# Fitting an antibody to a ketopantoate reductase family protein

The surface covered by this antibody Fv combines strands bearing aromatic and aliphatic side chains, an aspartate-rich loop and the edge of a helix. It belongs to a ketopantoate reductase family protein from Bacillota, possibly a single domain of it.

Target: MRILIYGAGVIGSLYAVLLKEAGYDTTIYARGHRLEALQNQGLLYKKNNIIKKVDIKVIDYLQDNDIYDFIFSLSL

Starting design: VH: QVQLKESGPGLVQPSQTLSLTCTVSGFSLTRYMVNWVRQATGRGLEWMGGVLPLGPKSYNSALKSRLTITRDTSKSQVFLKMHSLQSEDTATYYCARDLFTFDSGGFGLDAWGQGTTVTVSS VL: DIQMTQSPASLSASLGETVTIECRASEDIFNLLAWYQQKPGKSPQLLIYNADNLETGVPSRFSGSGSGTQYSLKINSLQSEDVASYFCQHALFLPSTFGGGTKLELK

Modelled complex:
């Protein structure tokens, strides 16, 4: 099951964490400063006042003819 | 003026392959997502699949084994091909633009074609 | 998949009345919901996106509200041109699903 998170706002980041930790093949498409932050520091989130890092695929390009089972538009 | 127009055969035989074309104008397929939606007479709307501005696709899970969506961005066309037609595939087929952009949240079909009616005989 | 349940399936109302159409999602969709109007013999048209934002050109007598799993479309002061079918659609992710629709008629 291939999942694309189109943008990495607050809700998109939450879904990326939940889906990756559930074992799904999850990829974030990001641009600009958010892309740089993800590439340099990974996806960071707080659980029980502890900052954790999720190792997640981040891409800055999308390929024609790629098929995803789910695509989330969560750049909010 | 954003416009979308569906074209293709009106009548097809069972087990044949449906081929439809959506021709768009007033916007670029490299900036806006296009979706296919169908509606059986007197029935609800069924989302079939879509192609994002940069090329990725998603399909309705019930249709994906026989459905292919492709596009030619230089001709401003999106194509639908669906194999193994049956009578329950009789419907009006729409293509629609999505208001989705990278900086907006969510999806929404803000411009629709007039639709093309496909009848699968017998 | 997220299932969208619309109610009522059909409804009759008089000119000038206020009507409300409900849409329930099987899980939280975070206000990522669209409403469509389809007049007889015509293509659907977007009325509302993100639960409560009116699309350009939509009369202000239409409004959307809700959160979580429960959403509503409200038509104040019903007009004859509002005779149509109305559909909700979750907009959280693709694949997307529509509600079953509500057919609005004049009394």
């Amino acid at each position: 099951m291939r999942i694309l998170i189109y943008g990495a706002g607050v809700i998109g980041s939450l879904y990326a964490v939940l889906l990756k930790e559930a074992g799904y093949d999850t990829t974030i498409y990001a641009r600009g400063h958010r892309l740089e932050a993800l590439q340099n520091q990974g996806l960071l989130y707080k659980k029980n006042n502890i900052i954790k890092k999720v190792d997640i695929k981040v891409i800055d390009y999308l390929q024609d003819n790629d098929i995803y089972d789910f695509i989330f538009s969560l750049s909010l | 003026q954003v416009q979308l127009k569906e074209s293709g055969p009106g009548l097809v035989q069972p087990s044949q392959t449906l081929s439809l074309t959506c021709t768009v104008s007033g916007f670029s397929l490299t900036r806006y997502m296009v979706n296919w939606v169908r509606q059986a007479t007197g029935r609800g709307l069924e989302w079939m699949g879509g192609v994002l501005p940069l090329g990725p696709k998603s399909y309705n899970s019930a249709l994906k084994s026989r459905l292919t969506i492709t596009r030619d961005t230089s001709k401003s066309q999106v194509f639908l091909k669906m194999h193994s037609l049956q009578s329950e595939d009789t419907a009006t087929y729409y293509c629609a633009r999505d208001l989705f952009t990278f900086d907006s949240g969510g999806f929404g079909l803000d411009a629709w074609g007039q639709g093309t009616t496909v009848t699968v005989s017998s | 998949d997220i299932q969208m349940t619309q109610s009522p399936a059909s409804l009759s109302a008089s000119l000038g009345e206020t009507v409300t159409i409900e849409c329930r999602a099987s899980e939280d969709i975070f206000n990522l919901l669209a409403w469509y109007q389809q007049k007889p013999g015509k293509s659907p048209q977007l009325l509302i996106y993100n639960a409560d934002n009116l699309e350009t050109g939509v009369p202000s007598r239409f409004s959307g509200s809700g959160s979580g799993t429960q959403y509503s479309l409200k038509i104040n002061s019903l007009q004859s041109e509002d005779v149509a079918s109305y559909f909700c659609q979750h907009a959280l992710f693709l694949p997307s699903t529509f509600g079953g629709g509500t057919k609005l008629e004049l009394k």

Residues are numbered sequentially along each chain, without an antibody numbering scheme. All structures and binding outcomes here are computed predictions, not measurements. Each design modifies, and is compared with, the best so far, called the incumbent.

## Design 1

Tyrosines go in place of heavy-chain Ser104, which grazes target Ser75, and Phe107, which rests on target Ser73. Serine goes in place of light-chain Leu94, which packs against target Ile71 and pairs with its backbone.

The combination is predicted to weaken binding. No reliable pose emerges, so contacts cannot explain the result.

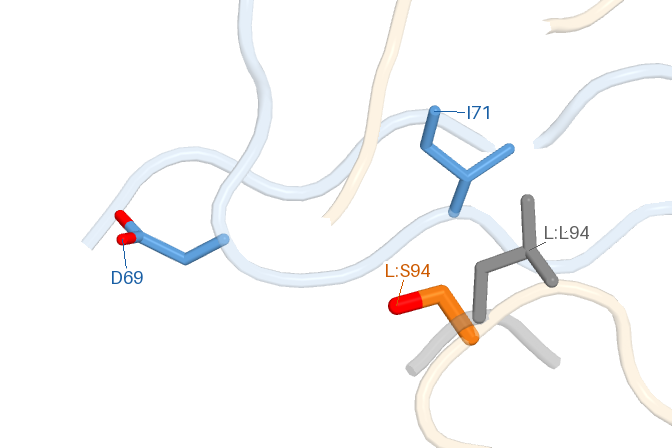
Serine in place of light-chain Leu94, near target Asp69 and Ile71, with the old side chain gray, the new orange and the target blue. Dashes in these pictures mark polar contacts in a single prediction; the text follows the consensus of the predictions, so the two can differ.

## Design 2

The heavy chain receives threonine in place of Pro56, which contacts target Leu62 and Tyr68, and isoleucines in place of Tyr59 and Phe107, which contact target Ile67 and Ser73 respectively.

A weaker binder is expected. Ile107 keeps its contact, but Thr56 loses target Leu62 and Ile59 loses target Ile67. Heavy-chain Lys57 and Ser58 also shed contacts, suggesting that the CDR-H2 loop has loosened.

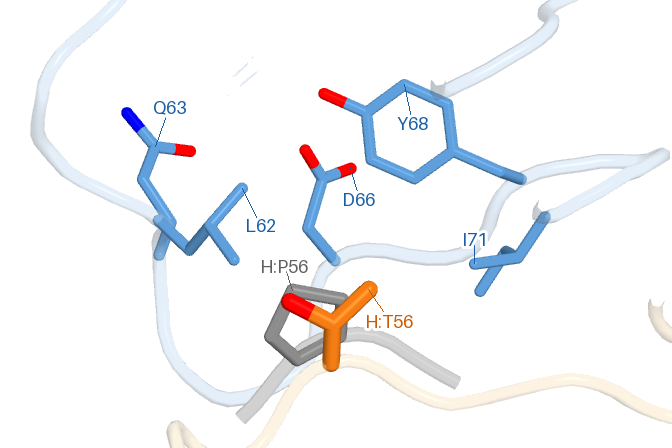
Threonine in place of heavy-chain Pro56, with target Leu62, Asp66 and Tyr68.

## Design 3

Leucine stands in place of heavy-chain Ser58, which hydrogen-bonds to the backbone of target Tyr68 and touches Ile71. Glutamate replaces heavy-chain Asp103, salt-bridged to target Arg31, and threonine replaces light-chain Pro95, which lies against target Phe70.

These replacements are predicted to weaken binding greatly, and the antibody cannot be placed with confidence. Leucine lacks serine's hydroxyl, which may matter, but no replacement is tested alone.

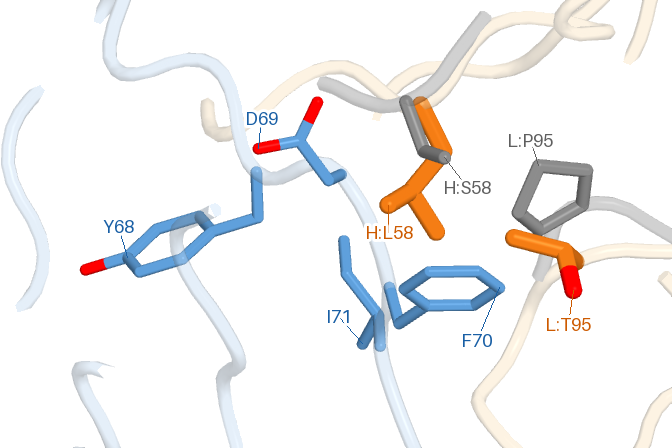
Leucine in place of heavy-chain Ser58 and threonine in place of light-chain Pro95, overlaid on the earlier pose near target Tyr68, Phe70 and Ile71.

## Design 4

Threonine goes in place of heavy-chain Leu54, which touches target Leu62, and aspartate in place of heavy-chain Gly55, which skims target Gln63 through Asp66. Histidine replaces light-chain Phe93, which contacts target Phe70 and Phe72.

This is expected to be a weaker binder, and its pose is uncertain. An aspartate beside an acidic loop and a more polar ring against phenylalanines are both plausible liabilities.

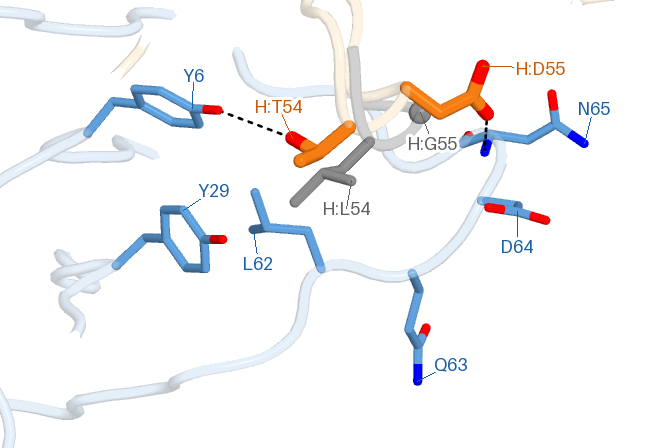
Threonine and aspartate in place of heavy-chain Leu54 and Gly55, near target Leu62, Asp64 and Asn65.

## Design 5

Leucines go in place of heavy-chain Phe107, on target Ser73, and light-chain Phe30, on target Tyr15. Aspartate replaces light-chain Leu92, which sits against target Tyr15 and Phe72.

The set is predicted to weaken binding severely. Without a dependable pose the cause is unclear, although burying a charge among aromatic rings is usually costly.

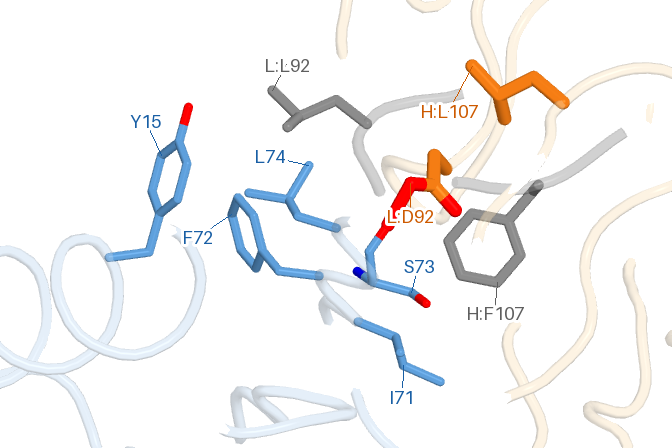
Aspartate in place of light-chain Leu92 and leucine in place of heavy-chain Phe107, near target Tyr15, Phe72 and Ser73.

## Design 6

The heavy chain takes isoleucine in place of Ser58, the partner of target Tyr68 and Ile71, and leucine in place of Tyr59, on target Ile67. Alanine replaces heavy-chain Gly106, which has no stable contact.

A much weaker binder is expected, again with no trustworthy pose. As in Design 3, the hydroxyl at heavy-chain position 58 is gone, a suggestive pattern that falls short of proof.

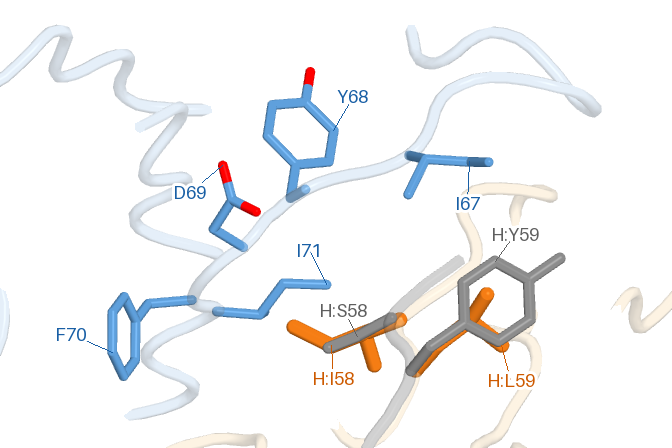
Isoleucine and leucine in place of heavy-chain Ser58 and Tyr59, near target Ile67, Tyr68 and Ile71.

## Design 7

The sole replacement is glutamine in place of heavy-chain Leu54, which packs against target Leu62.

Glutamine is predicted to strengthen binding, and this design becomes the incumbent. Gln54 retains target Leu62 while packing against and hydrogen-bonding to target Tyr6; heavy-chain Pro56 also gains target Asp66. Glutamine probably suits the site because its methylenes preserve the nonpolar contact while its amide reaches a polar partner.

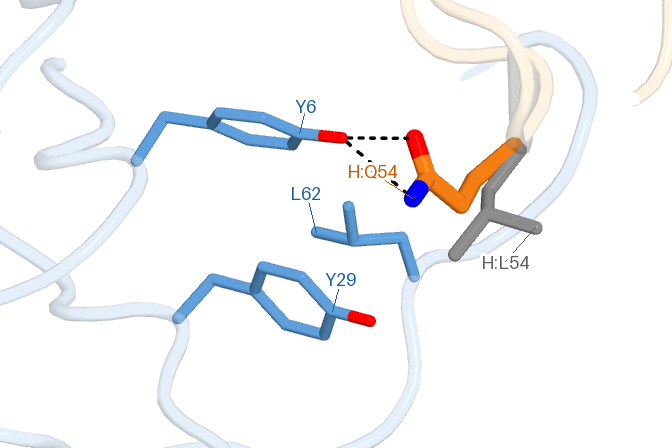
Glutamine in place of heavy-chain Leu54, with target Tyr6, Tyr29 and Leu62.

## Design 8

Leucine goes in place of heavy-chain Phe102, which lies against target Tyr6, Gly7, Tyr29 and Arg31 and bonds through its backbone to Ser75. Arginine replaces heavy-chain Ser104, at the fringe of target Ser75, and tyrosine replaces light-chain Phe93, on target Phe70 and Phe72.

Binding is predicted to be essentially unchanged, so the incumbent stays. Leu102 keeps its backbone bond but packs only against target Tyr6, Arg104 remains peripheral, and Tyr93 preserves the aromatic contacts. The contacts do not show why the lost packing is tolerated.

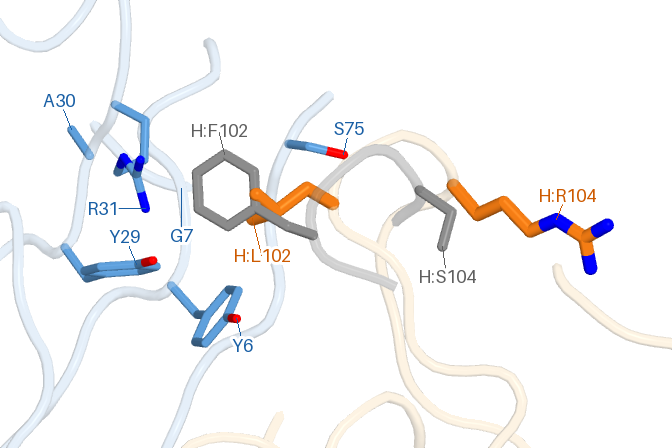
Leucine and arginine in place of heavy-chain Phe102 and Ser104, with target Tyr6, Tyr29, Arg31 and Ser75.

## Design 9

Tyrosine stands in place of heavy-chain Phe102, in the target pocket lined by Tyr6, Gly7, Tyr29 and Arg31. The light chain takes valine in place of Phe93, on target Phe70 and Phe72, and tyrosine in place of Leu94, on target Ile71.

The result is expected to be a stronger binder, and all these replacements carry forward. Tyr102 adds packing with target Ala30 and a hydrogen bond to the Arg31 backbone. Val93 keeps both phenylalanines, while Tyr94 retains only its backbone pairing with target Ile71. The backbones of light-chain Ala91 and Leu92 now bond to target Ser73, which heavy-chain Phe107 leaves. The new hydrogen bonds may explain the gain, but credit cannot be divided.

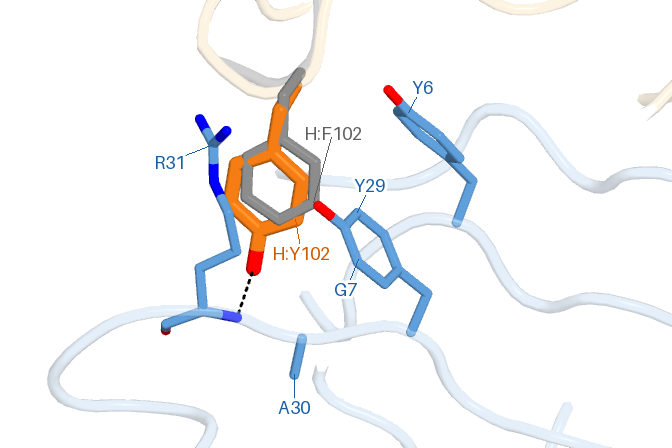
Tyrosine in place of heavy-chain Phe102, with target Tyr6, Tyr29, Ala30 and Arg31.

## Design 10

Leucine returns in place of heavy-chain Gln54, which hydrogen-bonds to target Tyr6 and packs against it and Leu62.

This reversal is predicted to weaken binding sharply. Leucine touches target Tyr29 and Leu62 but abandons Tyr6, and heavy-chain Pro56 loses target Gln63 and Asp66. Together with Design 7, this suggests that the amide helps seat the loop.

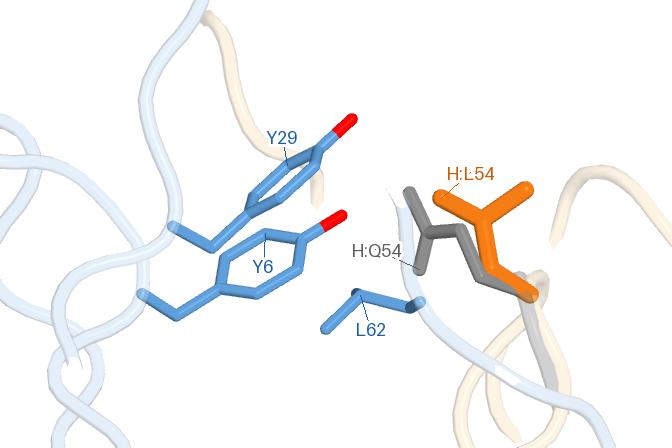
Leucine in place of heavy-chain Gln54, with target Tyr6, Tyr29 and Leu62.

## Design 11

Glutamate goes in place of heavy-chain Lys57, which hydrogen-bonds to target Asn65 and pairs with the backbone of Asp66 and Tyr68.

The variant is expected to be a far weaker binder. Backbone pairing survives, but the bond to target Asn65 disappears, as does that between heavy-chain Ser58 and target Tyr68. Repulsion is a likely cause, since this target loop carries Asp64, Asp66 and Asp69.

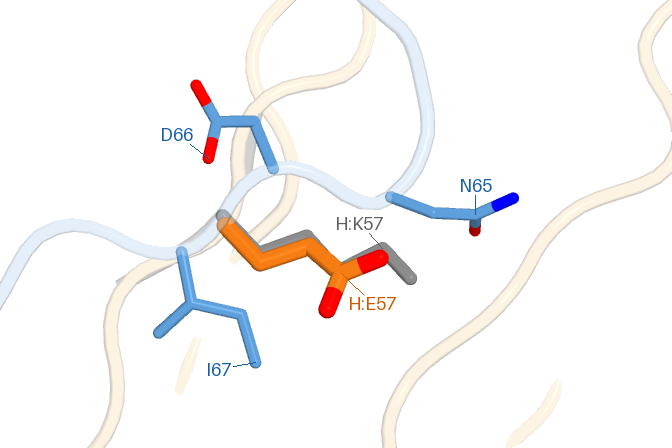
Glutamate in place of heavy-chain Lys57, beside target Asn65, Asp66 and Ile67.

## Design 12

The heavy chain receives valine in place of Tyr59, on target Ile67; phenylalanine in place of Tyr102, bonded to target Arg31 and Ser75; and aspartate in place of Gly105, which brushes target Ser75 and Leu76.

Together they are predicted to weaken binding substantially. Val59 loses target Ile67, Phe102 keeps its packing without the hydrogen bonds, and Asp105 only grazes target Leu76. Removing either tyrosine could contribute.

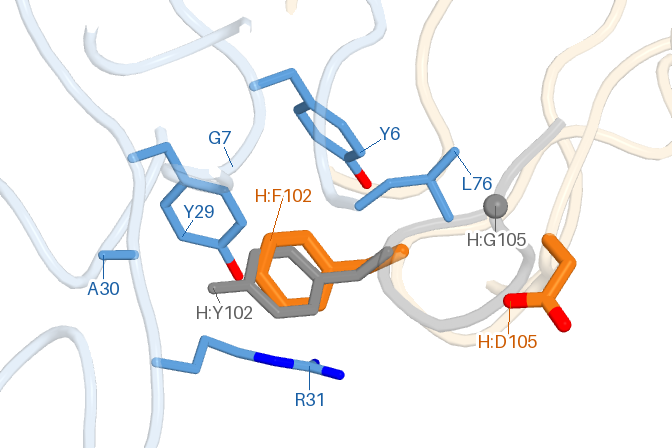
Phenylalanine and aspartate in place of heavy-chain Tyr102 and Gly105, with target Tyr6, Arg31 and Leu76.

## Design 13

Histidine stands in place of heavy-chain Gly55, whose backbone hydrogen-bonds to that of target Asn65.

This replacement alone is expected to give a much weaker binder, with no well-defined pose. Glycine may permit a close approach or a backbone conformation that larger residues cannot, consistent with the aspartate in Design 4.

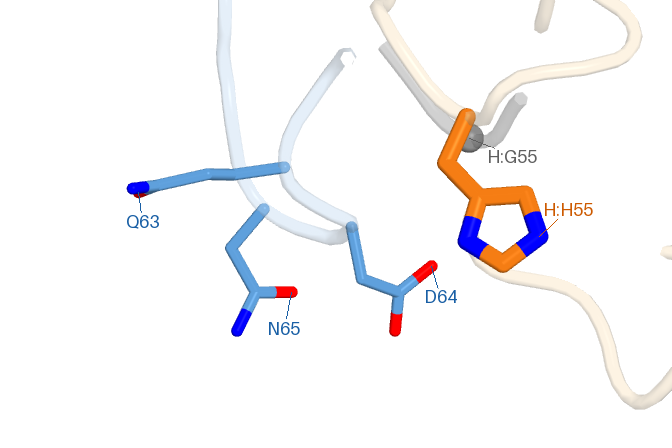
Histidine in place of heavy-chain Gly55, near target Gln63, Asp64 and Asn65.

## Design 14

The heavy chain takes leucine in place of Gln54, bonded to target Tyr6, and phenylalanine in place of Tyr102, bonded to target Arg31 and Ser75. Leucine also replaces light-chain Phe30, which contacts target Ile11 and Tyr15.

The combination is predicted to weaken binding markedly. Those hydrogen bonds vanish, Phe102 retains only target Tyr6 and Arg31, and Leu30 loses target Ile11. Heavy-chain Gly55 and Ser58 lose their bonds too. Given Design 10, removing Gln54 could account for much of the decline.

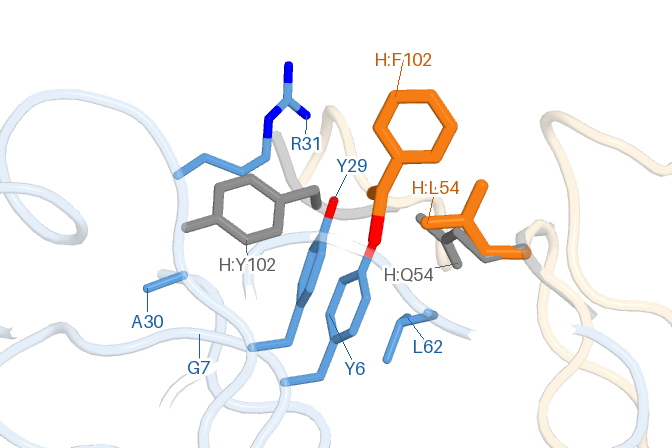
Phenylalanine and leucine in place of heavy-chain Tyr102 and Gln54, with target Tyr6, Tyr29, Arg31 and Leu62.

## Design 15

Isoleucines go in place of heavy-chain Leu52, on target Tyr6 and Ile71, and light-chain Leu92, which bonds to target Ser73 and packs against Leu74. Lysine replaces heavy-chain Phe107, now without a stable contact.

These replacements are predicted to strengthen binding and are kept. Both isoleucines retain their partners, and Lys107 stays out of contact. Heavy-chain Ser58 gains a bond to the backbone of target Asp69, and heavy-chain Gly106 bonds to target Ser73. However, heavy-chain Pro56 loses some packing and Lys57 loses its bond to target Asn65. Subtle loop repositioning may be responsible, with no single replacement isolated.

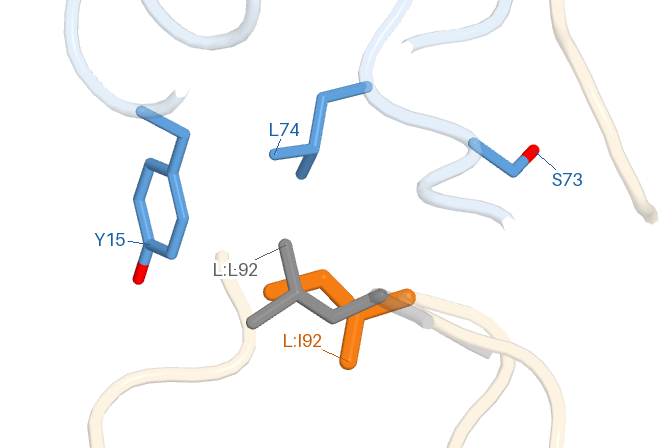
Isoleucine in place of light-chain Leu92, with target Tyr15, Ser73 and Leu74.

## What the target favors

Design 15 is the overall best, has a confidently modelled interface and is expected to be a far stronger binder than the start. It carries heavy-chain Ile52, Gln54, Tyr102 and Lys107, with light-chain Ile92, Val93 and Tyr94.

Final design: VH: QVQLKESGPGLVQPSQTLSLTCTVSGFSLTRYMVNWVRQATGRGLEWMGGVIPQGPKSYNSALKSRLTITRDTSKSQVFLKMHSLQSEDTATYYCARDLFTYDSGGKGLDAWGQGTTVTVSS VL: DIQMTQSPASLSASLGETVTIECRASEDIFNLLAWYQQKPGKSPQLLIYNADNLETGVPSRFSGSGSGTQYSLKINSLQSEDVASYFCQHAIVYPSTFGGGTKLELK

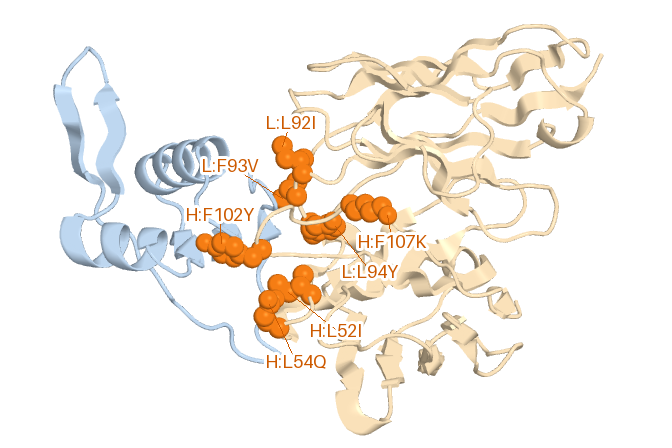
The final complex, with the target pale blue, the antibody pale orange and side chains that differ from the start as orange spheres.

The predictions most clearly favor three heavy-chain residues: Gln54 reaching target Tyr6, Gly55 against the backbone of target Asn65, and Lys57 beside the acidic loop. Leucine, histidine and glutamate, respectively, are disfavored there.

Evidence from combined replacements is less direct. In the heavy chain it favors a small hydroxyl at 58 for the target backbone, tyrosine at 59 on target Ile67, and tyrosine at 102 reaching the backbone of target Arg31. In the light chain it favors Phe30 on the target helix and nonpolar side chains at 92, 93 and 95 against target Leu74, Phe72 and Phe70, with backbone pairing from 92 and 94 to target Ser73 and Ile71. The predictions thus favor combining packing with hydrogen bonds, and avoiding added bulk or negative charge where CDR-H2 runs closest to the target.